How can a small helical protein grip a site that mixes oily side chains with charges and exposed backbone? It must cover the nonpolar surface without stranding polar groups that would otherwise bond to water. The site here belongs to FAD synthase from a Candidatus Woesearchaeota archaeon, and the binder has 63 residues. Every structure and every effect on binding below comes from computation rather than experiment.

Target: MRSVMVFGTFDPLHEGHRFLFREAKKHGDSLTVVVARDKNVLRVKGNEPAHKEQDRLRHVRAEPHVDRAVLGHIDDVYRILEETRPAVICLGYDQRAFTDTLEAELARRSITATVIRLPAYRPETYKSSLIKKSNSFSTA

Starting binder: SRAEELRRQGEALARETMREAPGGPDEEFIALARRLLEKYPPEDRPEIRRHFENFVALSAQLQ

Predicted structure:
Amino acid sequence: MRSVMVFGTFDPLHEGHRFLFREAKKHGDSLTVVVARDKNVLRVKGNEPAHKEQDRLRHVRAEPHVDRAVLGHIDDVYRILEETRPAVICLGYDQRAFTDTLEAELARRSITATVIRLPAYRPETYKSSLIKKSNSFSTA
Amino acid sequence: SRAEELRRQGEALARETMREAPGGPDEEFIALARRLLEKYPPEDRPEIRRHFENFVALSAQLQ
Repeated sequence: MRSVMVFGTFDPLHEGHRFLFREAKKHGDSLTVVVARDKNVLRVKGNEPAHKEQDRLRHVRAEPHVDRAVLGHIDDVYRILEETRPAVICLGYDQRAFTDTLEAELARRSITATVIRLPAYRPETYKSSLIKKSNSFSTA
Repeated sequence: SRAEELRRQGEALARETMREAPGGPDEEFIALARRLLEKYPPEDRPEIRRHFENFVALSAQLQ
């Protein structure tokens, strides 16, 4: 099983997140989504999220491309990677600036994973491109 | 407690670094972070750095 992992707050879940899940799922057999903890959202942004973490987790679990959804850890954000050891980590467009830091931390922890930066969600542009790519997989 | 103070210091360092070098964790960001970390006693720096790195990673995950 080739596992893929993505991260986010998902507050609220929207079409950009669904694009993220569809694109990430192309890179493996199982998609695990890590949902940010309420405490960490408050810590970083200064405000509580609009939806509590259990509600955000439930909403993500209901999405068709999501095979597993879990809450992240409060103290060590990389610990979930040690515990799960995904084959692939996908970063959304707004997360790609942290690619090098993530790869350095993976090396430091001896975690073998491929880091992939996913394209930006743009409804007019990417919807047309996805339709064309989907149609091109018609051969045996 | 002492552990809580070190955590607060690491998070404050991260907020300052992200404010002053908002382009994300590039060479300028890392250089600034290292310079700011030197303001703390050498014995505290490893734990402060850990909390700094954790906060930066949290910020990325929240995007």

Substitutions are always in the binder. Each design is compared with the template, the best design so far, initially the starting binder.

## Design 1: Q61M

Problem: Binder Q61, in helix 3, lies against target F7 and V77. What does Q61M do?

Solution: Predicted affinity increases, and this becomes the template. M61 keeps those partners and adds target F98, which binder A57 now also touches. A flexible, nonpolar side chain probably suits this oily patch better than an amide.

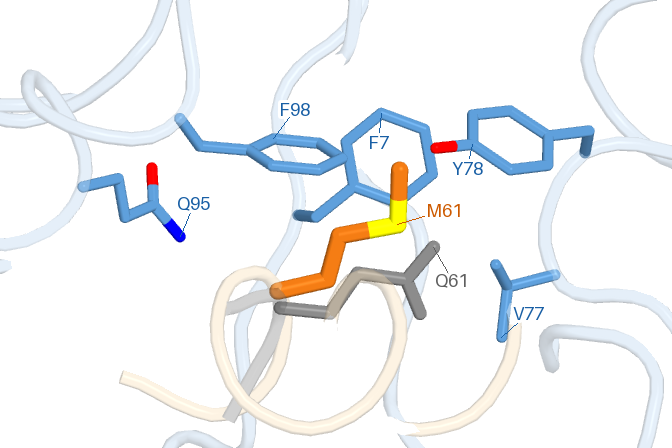
Q61M beside target F7, V77 and F98, with the old side chain gray, the new one orange and target residues blue. Each close-up shows one of several predicted models, with close polar atoms joined by dashes; the description keeps to bonds found in a majority of the models.

## Design 2: G24Q and A57G

Problem: Binder G24, in a loop, grazes target A97, while A57 in helix 3 rests on target Y78 and F98. How do G24Q and A57G fare?

Solution: Predicted affinity falls, so the template stays. Q24 finds no stable partner, and G57 only brushes target V77 and Y78. Lost aromatic packing may matter, as may binder D26 now approaching the like charge of target D100.

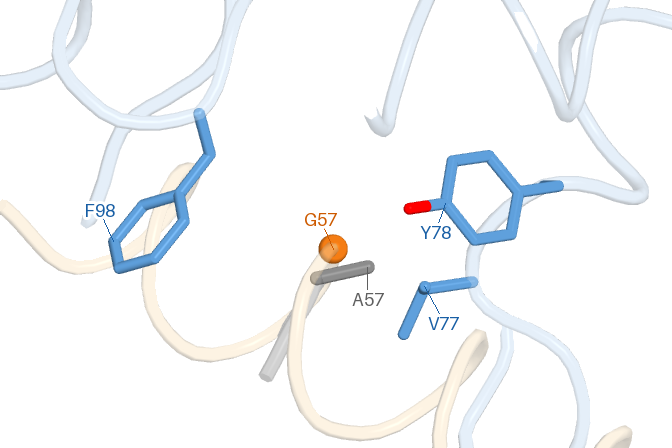
A57G with target V77, Y78 and F98.

## Design 3: S1G and S59Q

Problem: Binder S1, at the N-terminus, has no lasting target contact, and S59 in helix 3 skims target V44. What follows from S1G with S59Q?

Solution: The pair is predicted to be deleterious and is dropped. Q59 packs against target V44, but binder N54 loses its hydrogen bond to the target D75 backbone. That trade may be unfavorable, though neither substitution is isolated.

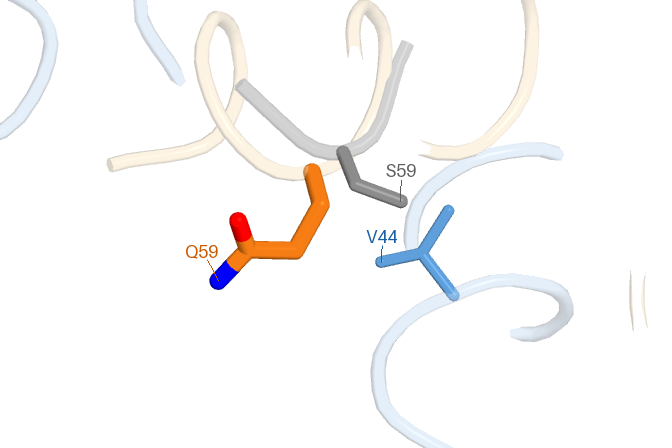
S59Q with target V44.

## Design 4: A57V and A60F

Problem: Binder A57 contacts target Y78 and F98, and A60, a turn along helix 3, also meets F98. What happens with A57V and A60F?

Solution: Predicted affinity decreases, and both alanines stay. V57 meets target T101 and F60 meets target A97, while binder N54 loses its bonds to the target backbone. The added bulk seems to shift the helix off the aromatic rings.

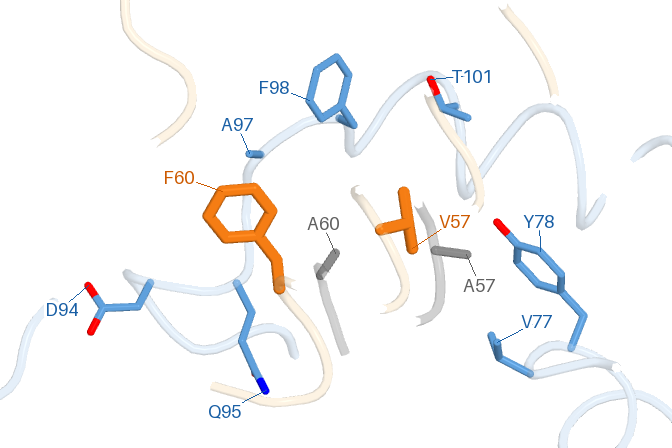
A57V and A60F with target Y78, A97, F98 and T101.

## Design 5: E11K and L58I

Problem: Binder E11, in helix 1, just reaches target R43, and L58 in helix 3 nestles against target N40, V44 and V77. What do E11K and L58I bring?

Solution: Predicted affinity falls sharply, and the pair is discarded. No reliable binding pose emerges, so contacts cannot explain the result. Lysine might repel target R43, and isoleucine's branching near the backbone might fit poorly.

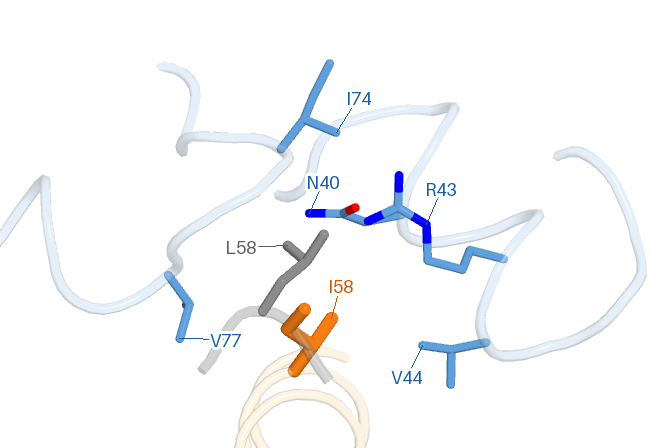
L58I with target N40, V44 and V77.

## Design 6: E11P and L58K

Problem: Binder E11 again sits at the edge of target R43, and L58 against target N40, V44 and V77. What about E11P with L58K?

Solution: This pair is predicted to be strongly deleterious and is set aside. The model cannot place the binder with confidence. Proline could disrupt helix 1, and lysine would bring charge between the target's valines.

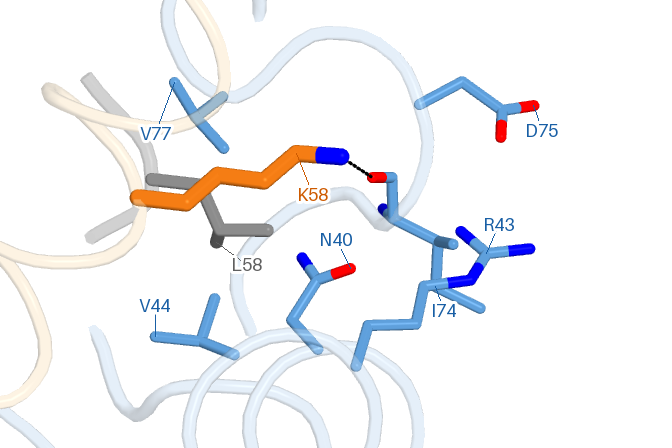
L58K with target N40, R43, V44 and V77.

## Design 7: A57G

Problem: Binder A57 touches target Y78 and F98 with only a methyl side chain. What does A57G do alone?

Solution: Predicted affinity decreases, so alanine remains. G57 has only faint contact with target V77 and Y78, although binder M61 now reaches Y78. The methyl probably provides useful packing, and alanine also favors a helix more than glycine does.

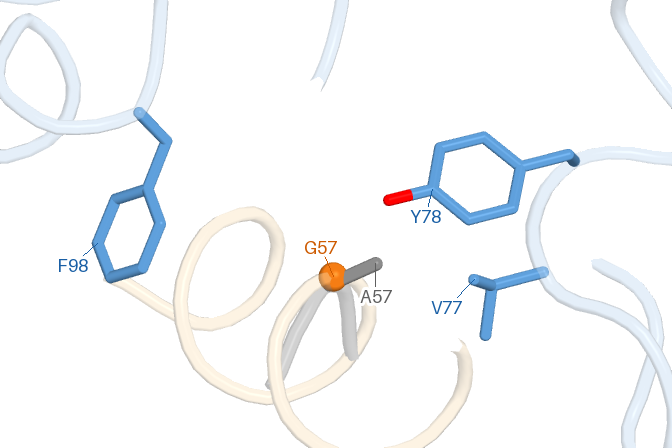
A57G with target V77, Y78 and F98.

## Design 8: E11D and L62M

Problem: Binder E11 grazes target R43. L62, ending helix 3, contacts target A36, V41 and V44, and its backbone hydrogen-bonds to target T9. What is the effect of E11D with L62M?

Solution: Predicted affinity rises, and both enter the template. D11 forms a salt bridge with target R43, M62 keeps leucine's contacts and adds target N40, and binder Q63 reaches target Q95. Better charge pairing or the unbranched methionine's fit could be responsible.

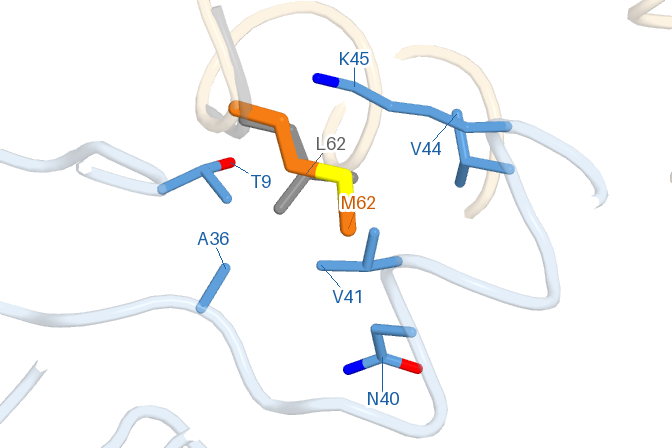
L62M with target T9, A36, N40, V41 and V44.

## Design 9: N54Q and S59A

Problem: In helix 3, binder N54 hydrogen-bonds to target R43 and the D75 backbone, while S59 skims target V44. How do N54Q and S59A perform?

Solution: Together they are predicted to be beneficial, and both are carried forward. Q54 switches partners, lying against target D76 and hydrogen-bonding to it and the V77 backbone. A59 still only skims target V44. Glutamine's longer reach may help, as may alanine's helix preference.

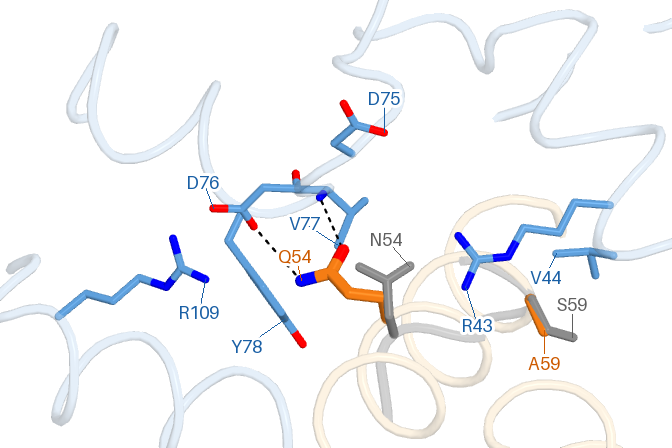
N54Q and S59A with target R43, V44, D75, D76 and V77.

## Design 10: Q54N and M62F

Problem: Binder Q54 bonds to target D76 and V77, and M62 lies among target A36, N40, V41, V44 and K45. What comes of Q54N with M62F?

Solution: Predicted affinity falls, leaving the template unchanged. N54 returns to target R43 and D75. F62 keeps the backbone bond to target T9 and the A36 contact, but turns toward target F7, G8, V34, V35 and V77. Either change of partners could be costly.

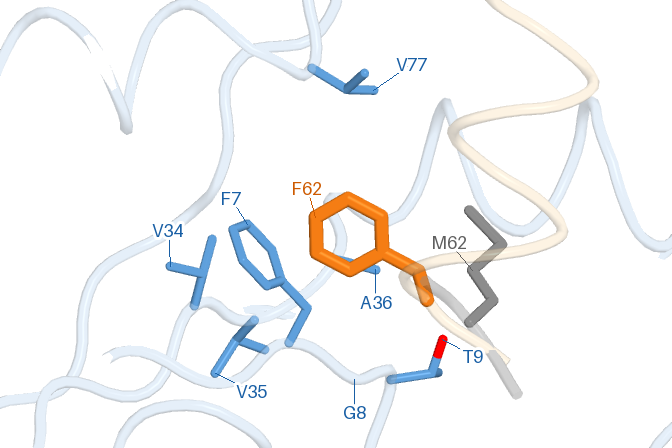
M62F with target F7, G8, V34, V35, A36 and V77.

## Design 11: R7A and A57F

Problem: Binder R7, in helix 1, lies against target R43 despite their like charges, and A57 meets target Y78 and F98. What do R7A and A57F do?

Solution: Predicted affinity decreases steeply, and neither is kept. A7 loses touch with the target, and F57 contacts target F7, V77 and Y78. Binder M61 leaves target V77 and M62 leaves target A36, suggesting that the ring displaces its neighbors, though R7A may contribute.

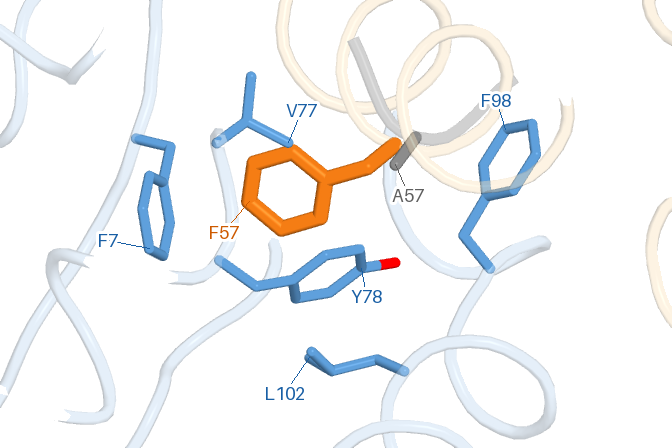
A57F with target F7, V77, Y78 and F98.

## Design 12: L58Q

Problem: Binder L58 contacts target N40, R43, V44 and V77, a mix of polar and nonpolar residues. How does L58Q fare?

Solution: It is predicted to be deleterious, so leucine stays. Q58 hydrogen-bonds to target N40 and the I74 backbone, but gives up R43 and V44. The new bonds apparently do not repay the lost packing and the cost of taking an amide out of water.

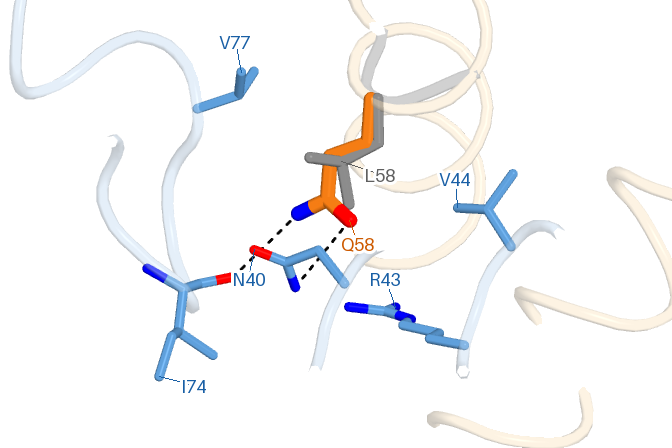
L58Q with target N40, R43, V44, I74 and V77.

## Design 13: A60S

Problem: Binder A60 rests on target F98. What happens when A60S adds a hydroxyl?

Solution: The substitution is predicted to be neutral and is not adopted. S60 still meets target F98, although binder L58 loses contact with target R43. Small size may matter more here than polarity.

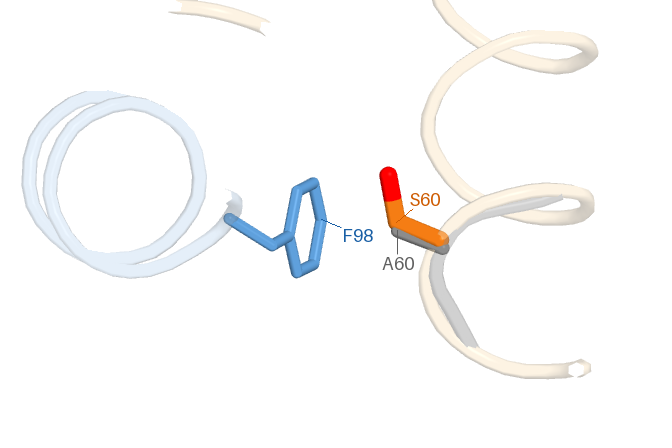
A60S with target F98.

## Design 14: P25G and A60S

Problem: Binder P25, in a loop, leans on target A97, and A60 on target F98. What results from P25G with A60S?

Solution: Predicted affinity decreases, and the template stands. S60 retains target F98, but G25 makes no lasting contact. Since A60S alone is predicted to be neutral, P25G is the likelier cause, removing packing and probably loosening the loop.

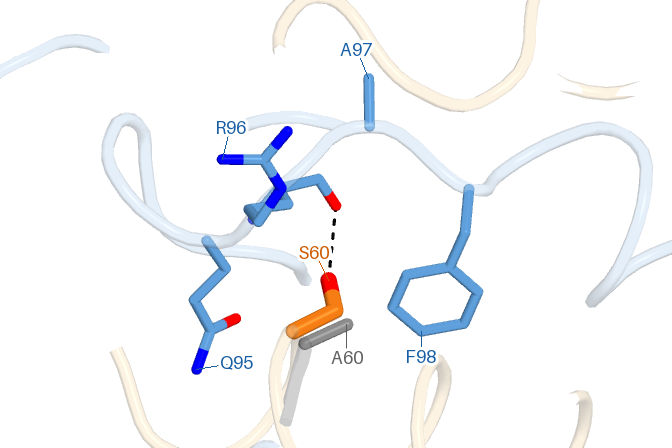
A60S with target A97 and F98.

## Design 15: Q54W and A57M

Problem: Binder Q54 hydrogen-bonds to target D76 and the V77 backbone, while A57 touches target Y78 and F98. What do Q54W and A57M bring?

Solution: Predicted affinity falls a long way, and both are dropped. W54 spreads over target D75 through Y78 without those hydrogen bonds. M57 meets target Y78, A97 and L102, and binder A60 leaves target F98. The extra nonpolar contact seems to come at the expense of fit.

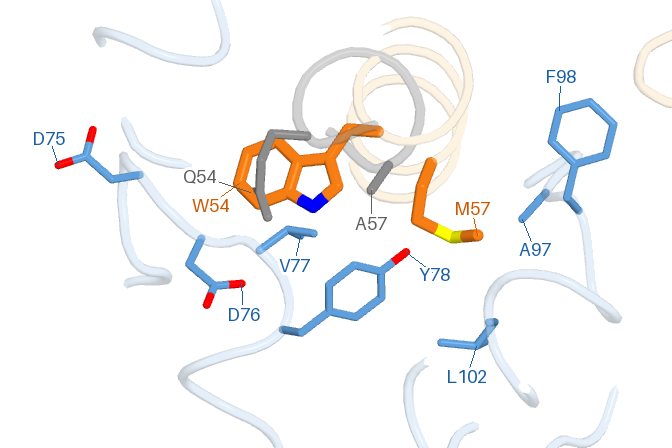
Q54W and A57M with target D76, V77, Y78, A97, F98 and L102.

## Design 16: Q54N and M62L

Problem: Binder Q54 engages target D76 and V77, and M62 touches target A36, N40, V41, V44 and K45. What happens when Q54N and M62L restore the starting residues?

Solution: The pair is predicted to be strongly deleterious, so Q54 and M62 remain. N54 bonds only to the target D75 backbone, and L62 lacks the target N40 contact. The longer side chains appear to matter, though their shares cannot be separated.

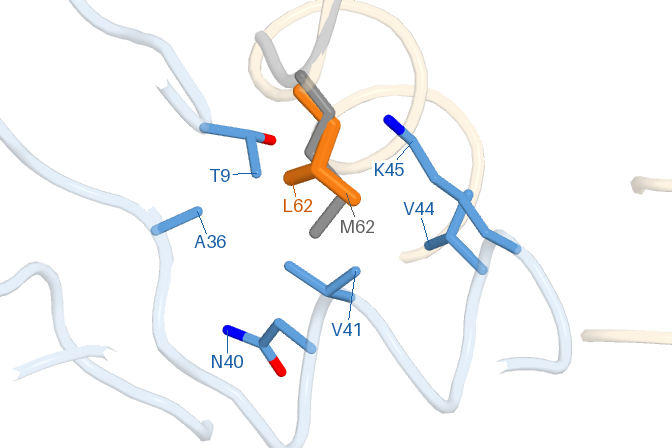
M62L with target A36, N40, V41, V44 and K45.

## Design 17: A59W

Problem: Binder A59 makes only glancing contact with target V44. What does A59W do?

Solution: Predicted affinity is about unchanged, and alanine stays. W59 packs against target V44, while binder L58 loses target R43. This position probably sits at the rim, where bulk is accommodated but earns little.

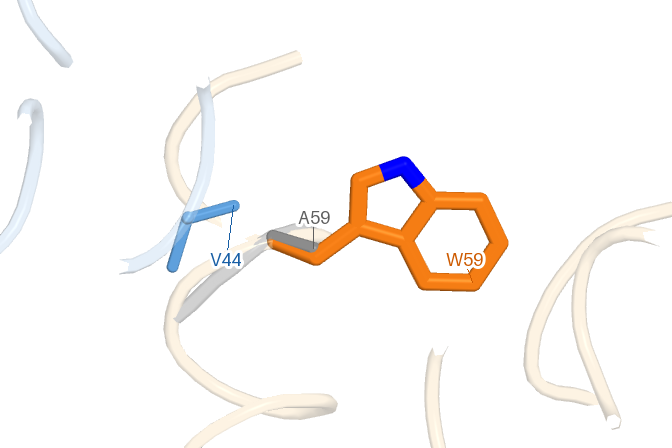
A59W with target V44.

## Design 18: P25D

Problem: Binder P25 sets its ring against target A97. What is the effect of P25D?

Solution: Predicted affinity decreases sharply, and proline is retained. There is no trustworthy pose from which to read contacts. As with glycine, the loop may miss proline's rigidity and packing, and aspartate also brings charge to a nonpolar contact.

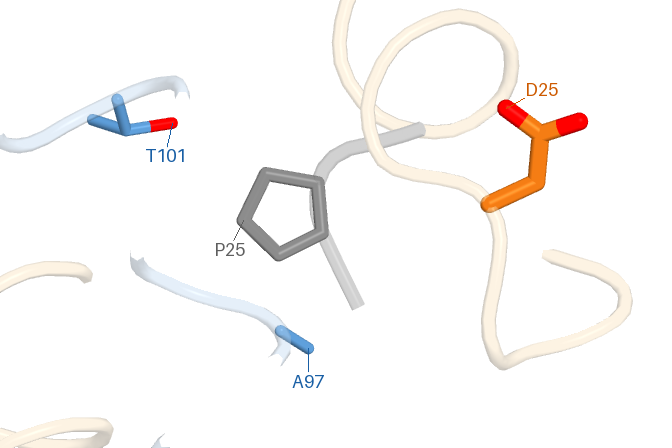
P25D, laid onto the earlier design's pose, with target A97 and T101.

## Design 19: R7Y

Problem: Binder R7 presses against target R43, positive charge beside positive charge. How does R7Y fare?

Solution: It is predicted to be neutral, and the template is unchanged. Y7 keeps the packing and hydrogen-bonds to target R43. The contacts do not explain why replacing a like charge brings no predicted gain.

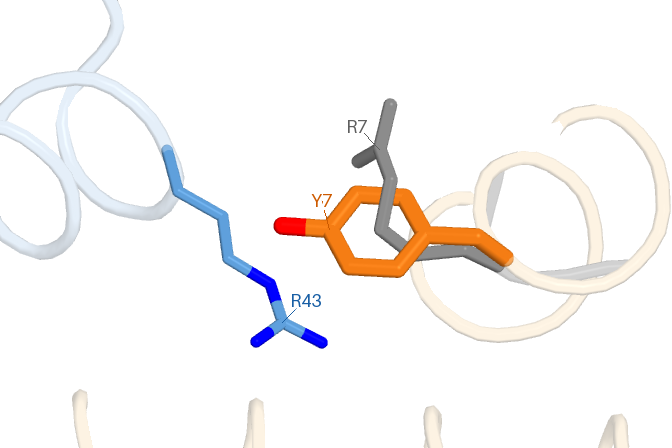
R7Y with target R43.

## What this target wants

The best binder overall is design 9, carrying E11D, N54Q, S59A, Q61M and L62M. Its predicted affinity is far above that of the starting binder, and its interface is modelled with confidence.

Final binder: SRAEELRRQGDALARETMREAPGGPDEEFIALARRLLEKYPPEDRPEIRRHFEQFVALAAMMQ

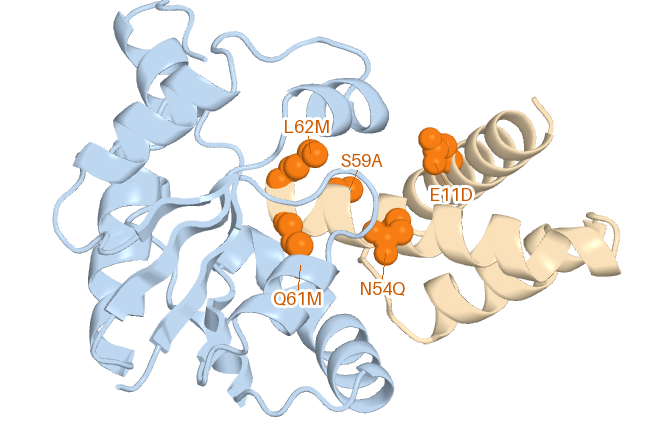
The final complex, with the target pale blue, the binder pale orange and side chains that differ from the start as orange spheres.

Helix 3 carries most of the interface. The predictions favor methionine at binder position 61, against target F7, V77 and F98, and leucine at 58, against target V44 and V77. They also favor methionine at 62, beside target A36, N40 and V41, glutamine at 54, bonding to target D76 and V77, and aspartate at 11, paired with target R43. These last three are supported only by paired substitutions.

Against the target's aromatic rings, the predictions favor alanine at binder position 57 and a small residue at 60. Proline at 25 suits target A97. There is more latitude at 59, which accepts tryptophan, and at 7, which accepts tyrosine.

The predictions argue against glycine at binder position 57, a polar residue at 58 and loss of proline at 25. Every design with more bulk at 57 also fares worse, though always alongside another substitution. Added contacts seem to help only when the existing packing and hydrogen bonds are preserved or well replaced.